The target is an NmrA-like domain-containing protein from rosids: MKEGCSKVCVTGASGCIASSLVKKLLAKGHSVHATLRDLKNESKVSLLKSLPQSEGKLVLFEADIYNPNDFDLAIEGYEFVFHQYKNTSEAAVAASKSIALSCVRAGTVKRLIYIASVVSASSLNKISVRLLLE

The starting binder is a nanobody, numbered sequentially along its chain: EVQLVESGGRLVRTGGSLRLSCAASGDISSIYDIGWFRQAPGKEREVVAEISWRGDDTWHADFVKGRFTISRDNAKNTVYLQMNSLKPEDTAVYYCAALYRGSDGRPKRHWGQGTQVTVSS

Here is the predicted structure of the unmutated complex.
Amino acid sequence: MKEGCSKVCVTGASGCIASSLVKKLLAKGHSVHATLRDLKNESKVSLLKSLPQSEGKLVLFEADIYNPNDFDLAIEGYEFVFHQYKNTSEAAVAASKSIALSCVRAGTVKRLIYIASVVSASSLNKISVRLLLE
Amino acid sequence: EVQLVESGGRLVRTGGSLRLSCAASGDISSIYDIGWFRQAPGKEREVVAEISWRGDDTWHADFVKGRFTISRDNAKNTVYLQMNSLKPEDTAVYYCAALYRGSDGRPKRHWGQGTQVTVSS
Repeated sequence: MKEGCSKVCVTGASGCIASSLVKKLLAKGHSVHATLRDLKNESKVSLLKSLPQSEGKLVLFEADIYNPNDFDLAIEGYEFVFHQYKNTSEAAVAASKSIALSCVRAGTVKRLIYIASVVSASSLNKISVRLLLE
Repeated sequence: EVQLVESGGRLVRTGGSLRLSCAASGDISSIYDIGWFRQAPGKEREVVAEISWRGDDTWHADFVKGRFTISRDNAKNTVYLQMNSLKPEDTAVYYCAALYRGSDGRPKRHWGQGTQVTVSS
């Protein structure tokens, strides 16, 4: 199968929680689009490309919140979008709005899931995460 | 550059079957995956099914599961969408689309011209 596998986009994939999520999604056979600010010379890019099952399943996108359409291609045709956010600045709010608008434009997104920072268990969409990872 | 040529769309009766084809040519080594999308009049375009260009990983939208099947013939570089148990709601222009690596190394999407599928009662 994995006919029951989903198409999942993870923004900010250089973050600790986001990169762990990408690894788990790939292990379950999901197709993953992951965005990073810069595809060049990032240690996280090298790590993500080396993950088992990344070949043919993982596509990395360069996306900058100051370029409003950067996220559109990563999200188009995808069902779940995980966004790692820091709720601490106007830039973080703008990034979240840009991601949400891109999800609306795509028309395929079933859930936009906000990932809390490193410490807390984000419970906002725990059911969606469990369904994808079980 | 990647080129995609769709074919196979036509008028069919409710309950009928139809097979769409998408022949890929050009720089096909750059393709990550190929998918079928559709757009009905007055509606947003929606993804129907996707197949990895390497390996045999497929995905189908919930609204077509059990009825449509995506497949690939590697010898012909062609992706198919077998559509069974067709309903009037399946009436749309169907597009083949590839996600591929552009010359700047960034992912890009290339769209075919579309093929019309019309399902009559």

All structures and effects described here come from computational predictions assessed at the binding interface, not from measurements.

## Mutant 1

Would changing binder Ser52 to Phe and Pro107 to Val disrupt binding to the target?

Result: No, predicted binding is greatly enhanced. In CDR2, Ser52 has no stable partner, whereas the larger Phe reaches target Ser31. In CDR3, Val107 keeps proline's hydrophobic contacts with target Val59 and Phe61. Binder Arg54 also gains contact with target Gly56, and binder Arg101 hydrogen-bonds to the backbone of target Leu60. Either substitution could be responsible, and both enter the parent sequence, the base for each following mutant.

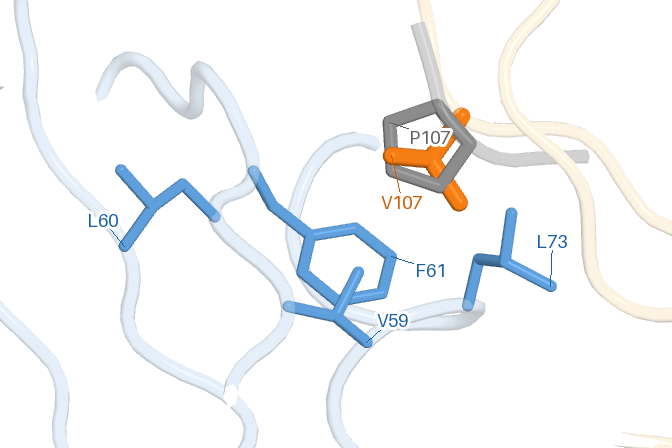
Pro107 to Val beside target Val59, Leu60, Phe61 and Leu73, with the old side chain gray, the new one orange and target residues blue. These views use one predicted model apiece and draw its polar contacts as dashes; the text goes by what most predictions agree on, which may be fewer bonds.

## Mutant 2

Is binding gained or reduced with binder Arg109 to Phe?

Result: Sharply reduced, in the prediction. This CDR3 arginine lies against target Leu73 and forms a salt bridge with target Glu76. The mutant cannot be placed reliably, suggesting that a ring cannot replace arginine's long chain and charged guanidinium tip. Arg109 stays.

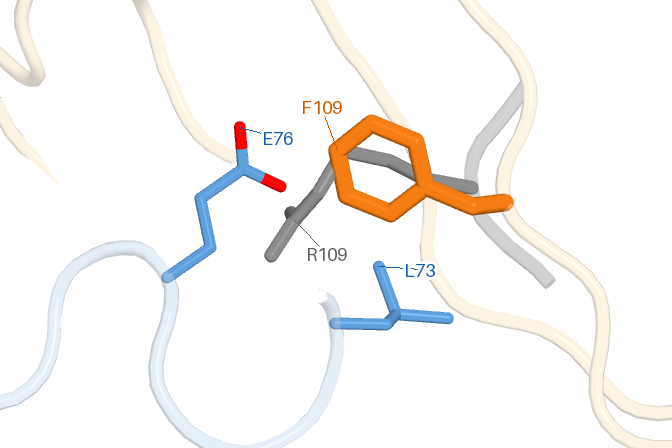
Arg109 to Phe, overlaid on the parent pose, near target Leu73 and Glu76.

## Mutant 3

Does the mutant with Asp57 to Gly and Arg109 to Lys bind the target better?

Result: No, it is expected to bind far worse, and its position becomes uncertain. Glycine removes the CDR2 carboxylate that pairs with target Lys57. Lysine keeps the charge facing target Glu76, but with less reach. Either change could do the damage, and neither is kept.

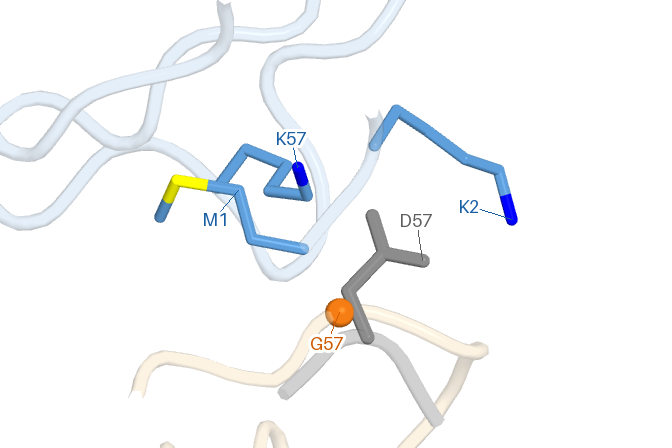
Asp57 to Gly, overlaid on the parent pose, near target Met1, Lys2 and Lys57.

## Mutant 4

Would binder Thr58 to Phe with Val107 to Leu disrupt binding?

Result: Yes, modelled binding is severely disrupted. In the parent, CDR2 Thr58 shares a backbone hydrogen bond with target Met1, and Val107 rests on target Val59 and Phe61. Leucine may fit that strand poorly, but without a dependable structure the cause remains open. The parent sequence is unchanged.

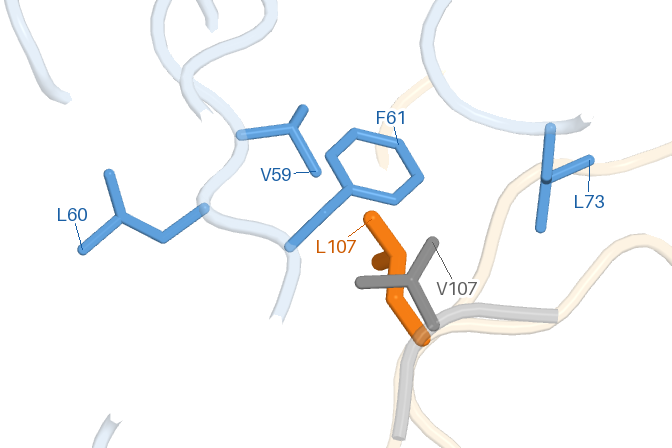
Val107 to Leu, overlaid on the parent pose, near target Val59, Leu60, Phe61 and Leu73.

## Mutant 5

Is binding gained or reduced with Leu99 to Thr and Lys108 to Ile in the binder's CDR3?

Result: Predicted binding is much reduced, with no clear docking arrangement. Leu99 covers target Val59 and Leu73, while Lys108 only grazes that leucine. A shorter, polar threonine plausibly covers this hydrophobic patch less well, although its effect is not isolated. Both substitutions are dropped.

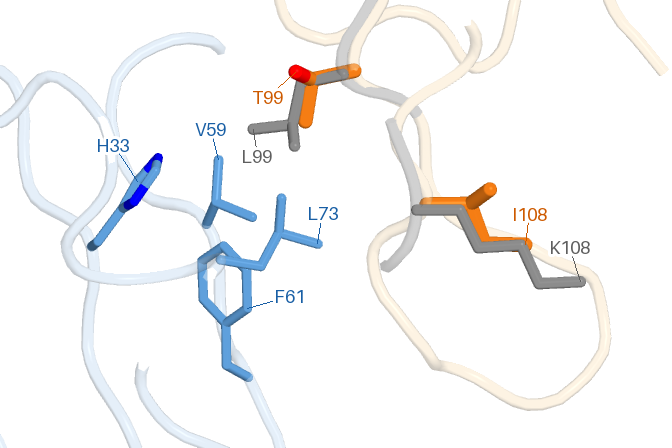
Leu99 to Thr and Lys108 to Ile, overlaid on the parent pose, near target His33, Val59, Phe61 and Leu73.

## Mutant 6

Does binder Gly55 to Asp enhance binding to the target?

Result: Yes, it enhances computed binding. Glycine at this CDR2 position makes no lasting contact, whereas aspartate forms a salt bridge with target Lys57. Binder Phe52 also settles against target Cys5 and Lys57. The added charge pairing probably helps seat the loop, and Asp55 joins the parent sequence.

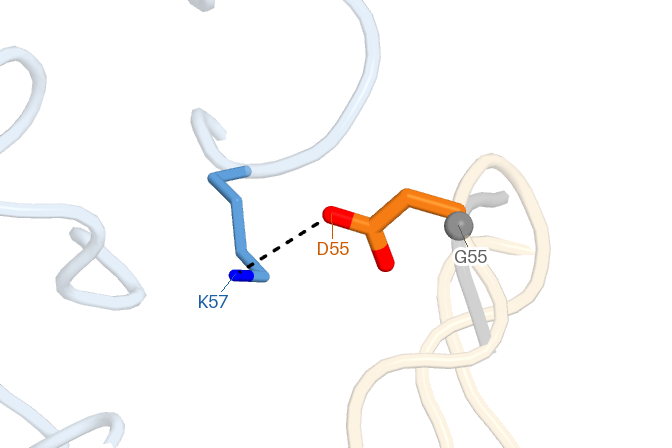
Gly55 to Asp beside target Lys57.

## Mutant 7

Would binder Tyr32 to Lys with Thr58 to Arg disrupt binding?

Result: Yes, the prediction shows a large loss and no trustworthy placement. Tyr32 in CDR1 leans on target Val59, and Thr58 now just brushes target Cys5. Lysine may be a poor partner for the nonpolar valine, and extra positive charge may sit badly near the target's lysines. Neither substitution is retained.

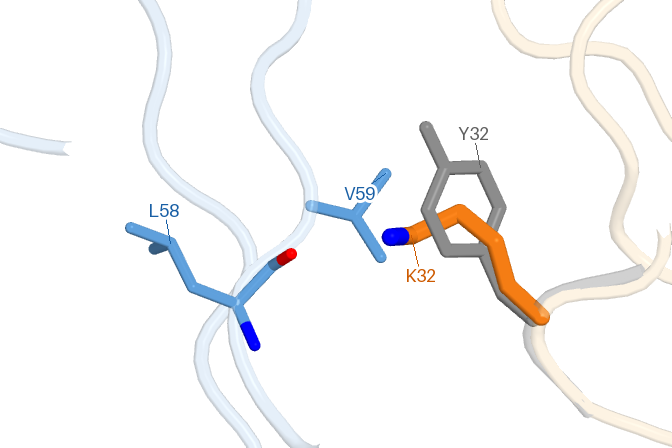
Tyr32 to Lys, overlaid on the parent pose, near target Leu58 and Val59.

## Mutant 8

Is binding gained or reduced with binder Arg101 to Leu?

Result: Greatly reduced, as modelled. Arg101 in CDR3 hydrogen-bonds to the backbone of target Leu60, which a leucine side chain cannot do. This substitution alone leaves the complex poorly defined, so the bond likely helps anchor CDR3 to the target strand. Arg101 stays.

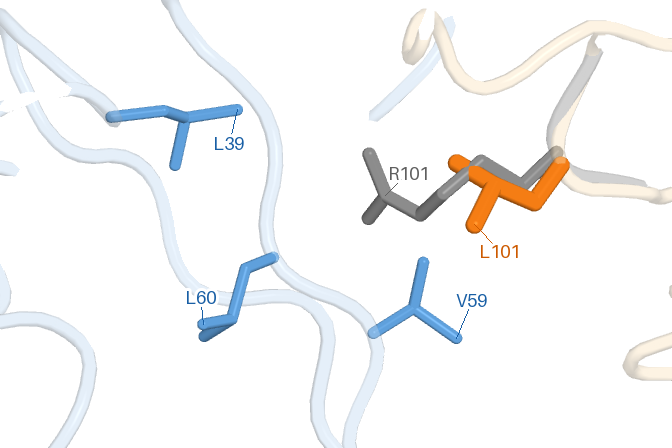
Arg101 to Leu, overlaid on the parent pose, near target Leu39, Val59 and Leu60.

## Mutant 9

Does the mutant with Asp55 to Trp and Trp59 to Asp bind the target better?

Result: No, predicted binding falls steeply, and no convincing complex emerges. These CDR2 changes remove both the carboxylate paired with target Lys57 and the tryptophan that lies across target Lys7 and Glu79, hydrogen-bonding to the latter. Binder Asp59 might also repel that glutamate. The parent sequence stands.

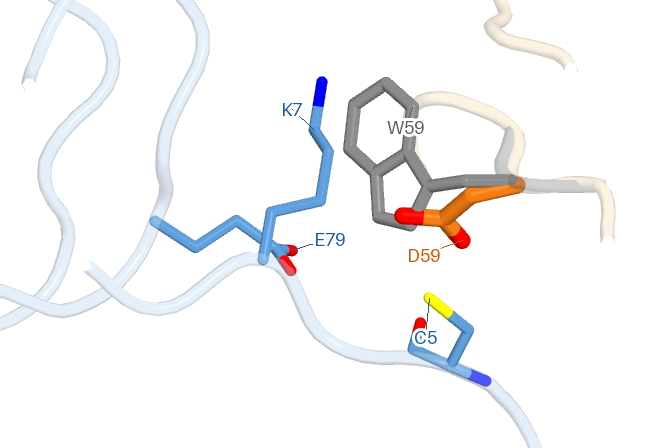
Trp59 to Asp, overlaid on the parent pose, near target Cys5, Lys7 and Glu79.

## Mutant 10

Would binder Tyr32 to Ile with Arg109 to Tyr disrupt binding?

Result: Yes, binding is expected to suffer badly, and the docking is unresolved. Isoleucine replaces the ring resting on target Val59, while tyrosine cannot keep the salt bridge to target Glu76. The latter echoes mutant 2, though both changes may contribute. Neither is carried forward.

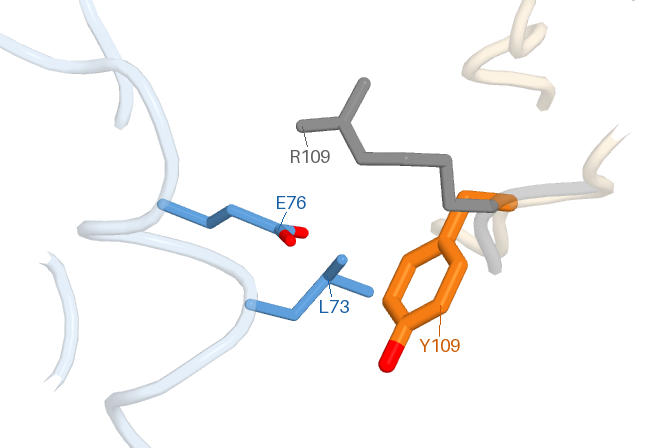
Arg109 to Tyr, overlaid on the parent pose, near target Leu73 and Glu76.

## Mutant 11

Is binding gained or reduced with binder Thr58 to Val and Arg101 to Gly?

Result: Computed binding is heavily reduced, with no reliable bound structure. Thr58 has only a marginal contact with target Cys5, whereas glycine removes the side chain that reaches the target's Leu60 backbone. Given mutant 8, losing Arg101 is the likelier cause. Both are discarded.

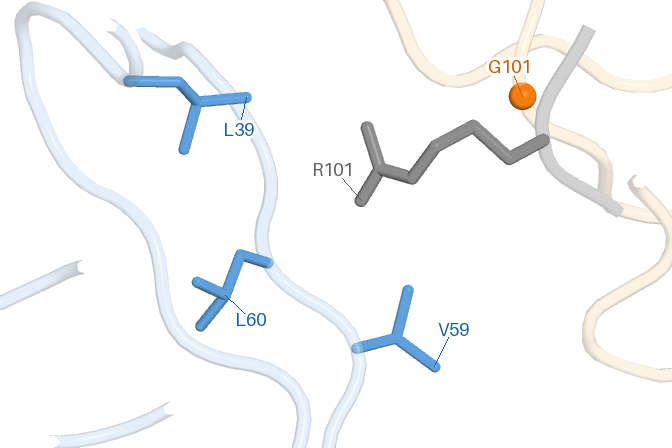
Arg101 to Gly near target Leu39, Val59 and Leu60.

## Mutant 12

Do binder Asp57 to Thr and Thr58 to Phe together enhance binding?

Result: Yes, predicted binding improves. Position 57 trades its salt bridge with target Lys57 for a hydrogen bond and gains contact with target Lys2. Where Thr58 only skimmed target Cys5, Phe58 lies along target Met1, Lys2 and Glu3, making backbone hydrogen bonds with Lys2 and Gly4.

Nearby, binder Ile51 meets target Met1, and binder Asp55 meets target Gly56. Phe52 shifts from target Cys5 and Lys57 to Lys7, where binder Glu50 loses its packing but keeps its salt bridge. Both substitutions enter the parent sequence. Phe58 also appears in mutant 4, which points to Leu107 as the problem there, although the backgrounds differ.

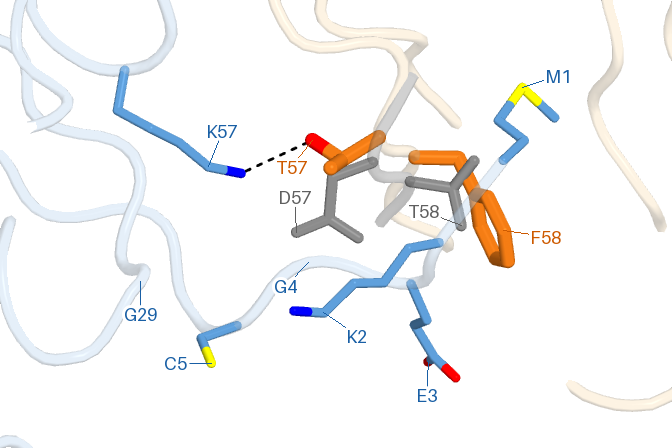
Asp57 to Thr and Thr58 to Phe beside target Met1 through Cys5, Gly29 and Lys57.

## Mutant 13

Would returning binder Phe58 to Thr disrupt binding?

Result: Yes, modelled binding weakens. Threonine hardly reaches target Glu3 and loses the backbone bonds to target Lys2 and Gly4, while neighbouring contacts partly revert. This isolates a benefit of Phe58 alongside Thr57: the ring probably holds the target's N-terminal loop where the backbones can pair. Phe58 stays.

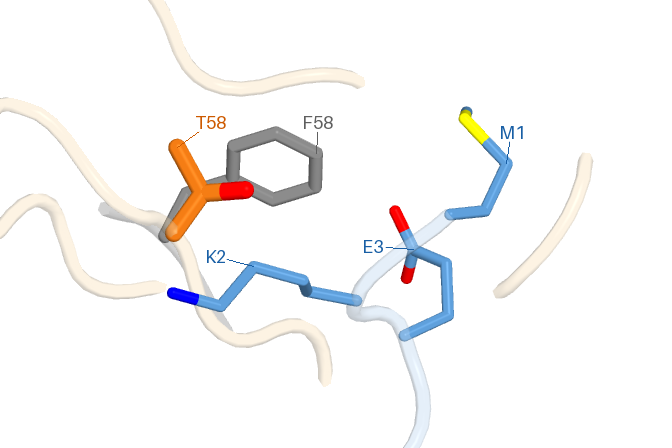
Phe58 to Thr beside target Met1, Lys2 and Glu3.

## Mutant 14

Is binding gained or reduced with binder Tyr32 to Ser and Arg106 to Glu?

Result: Strongly reduced in the prediction, which leaves the binder's placement in doubt. Serine lacks the ring that covers target Val59. Arg106 in CDR3 makes only slight contact with target Glu62 in this parent, but reversing its charge could introduce repulsion. Neither is kept.

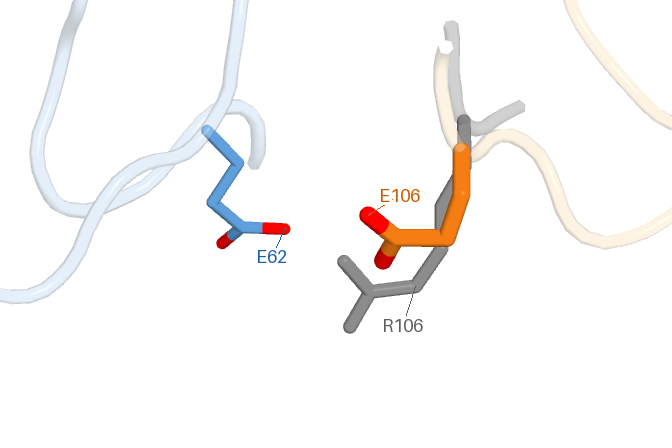
Arg106 to Glu near target Glu62.

## Mutant 15

Does the mutant with Phe52 to Met and Asp56 to Glu bind the target better?

Result: No, its computed binding is far weaker. Phe52 presses on target Lys7 and Ser31, whereas methionine only grazes that serine. Glu56 keeps aspartate's contact with target Met1 but loses the backbone hydrogen bond to target Lys2. Binder Asp55 also stops packing against target Gly56 and Lys57. Together the substitutions seem to loosen CDR2, and both are dropped.

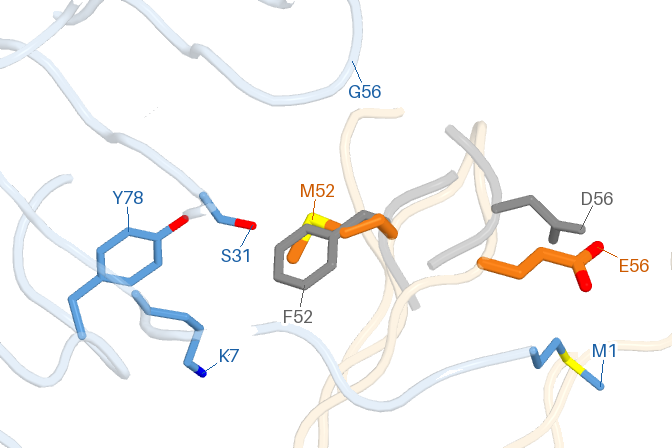
Phe52 to Met and Asp56 to Glu near target Met1, Lys7, Ser31, Gly56 and Tyr78.

## Mutant 16

Would binder Phe58 to Asn with Arg109 to Met disrupt binding?

Result: Yes, severe disruption is predicted, with no well-defined complex. Asparagine lacks the broad surface that meets target Met1 through Glu3. Methionine could still touch target Leu73, but offers no charge to target Glu76. The parent sequence is retained.

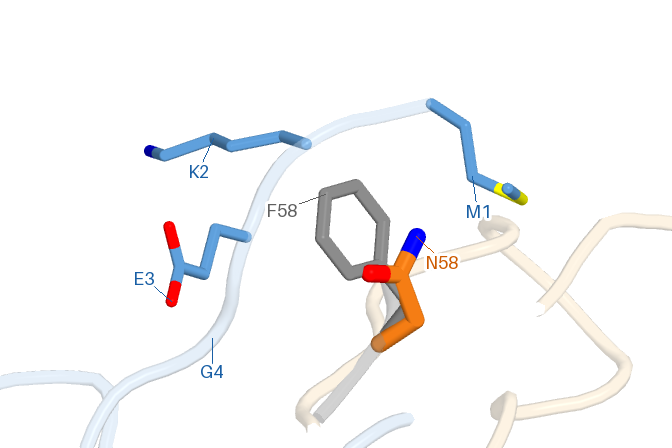
Phe58 to Asn, overlaid on the parent pose, near target Met1 through Gly4.

## Mutant 17

Is binding gained or reduced with binder Lys108 to Gly and Arg109 to Lys?

Result: Expected binding is greatly reduced, and the bound arrangement is unclear. Lys108 scarcely meets target Leu73, but glycine could make CDR3 too flexible. Lys109 accompanies a large loss here as in mutant 3, hinting that charge alone is insufficient opposite target Glu76. Neither is adopted.

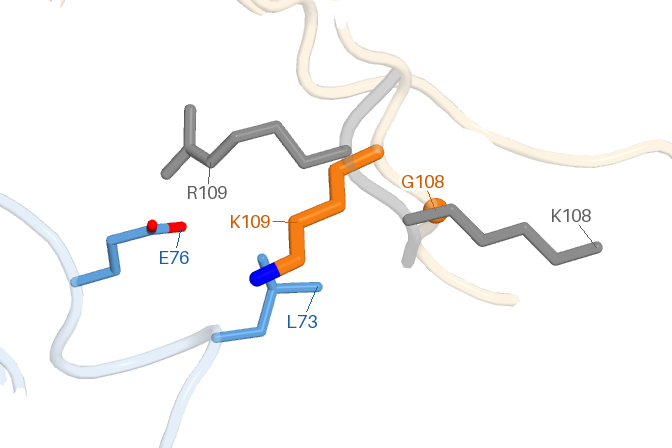
Arg109 to Lys and Lys108 to Gly, overlaid on the parent pose, near target Leu73 and Glu76.

## Mutant 18

Do binder Glu50 to Arg and Arg109 to Asn together enhance binding?

Result: No, modelled binding drops sharply, with no credible docking. Arginine at CDR2 position 50 would turn attraction to target Lys7 into likely repulsion, while the short, neutral Asn109 cannot form a salt bridge with target Glu76. The parent sequence stays as it is.

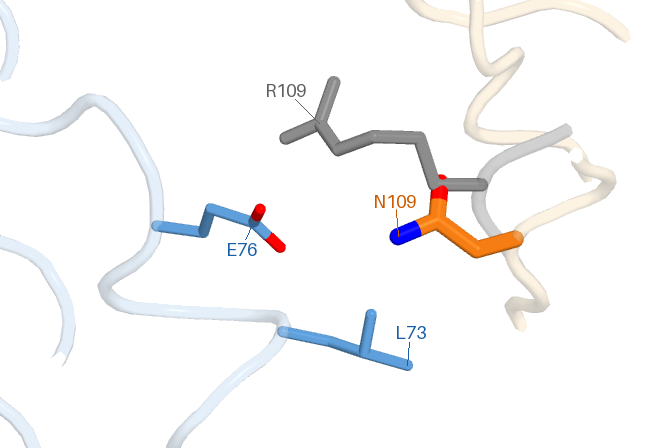
Arg109 to Asn near target Leu73 and Glu76.

## Which design ranks highest?

Mutant 12 does, carrying Ser52 to Phe, Gly55 to Asp, Asp57 to Thr, Thr58 to Phe and Pro107 to Val. It is predicted to bind far better than the starting binder, with moderate confidence in the modelled interface.

Its sequence is: EVQLVESGGRLVRTGGSLRLSCAASGDISSIYDIGWFRQAPGKEREVVAEIFWRDDTFWHADFVKGRFTISRDNAKNTVYLQMNSLKPEDTAVYYCAALYRGSDGRVKRHWGQGTQVTVSS

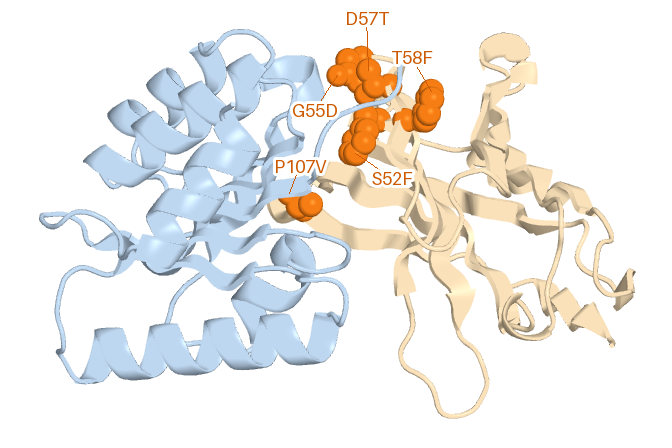
The final complex, with the target pale blue, the binder pale orange and side chains that differ from the start as orange spheres.

## What does this target want from a binder?

In CDR2, the predictions favor aromatic side chains: Phe58 along the target's N-terminal loop, Phe52 on target Lys7 and Ser31, and Trp59 on target Lys7 and Glu79. They also favor acids opposite the target's lysines, with binder Asp55 facing Lys57 and binder Glu50 facing Lys7. Alongside Phe58, a hydrogen-bonding threonine serves at binder position 57.

On the target's hydrophobic patch of Val59, Phe61 and Leu73, they favor binder Tyr32, Leu99 and Val107. Beside these, Arg101 reaches the target's Leu60 backbone and Arg109 pairs with target Glu76.

Single substitutions support binder Asp55, Phe58, Arg101 and Arg109, while the other preferences rest on contacts and paired changes. The predictions argue against replacing either arginine, putting small or polar residues at the hydrophobic contacts, and setting like charges opposite each other.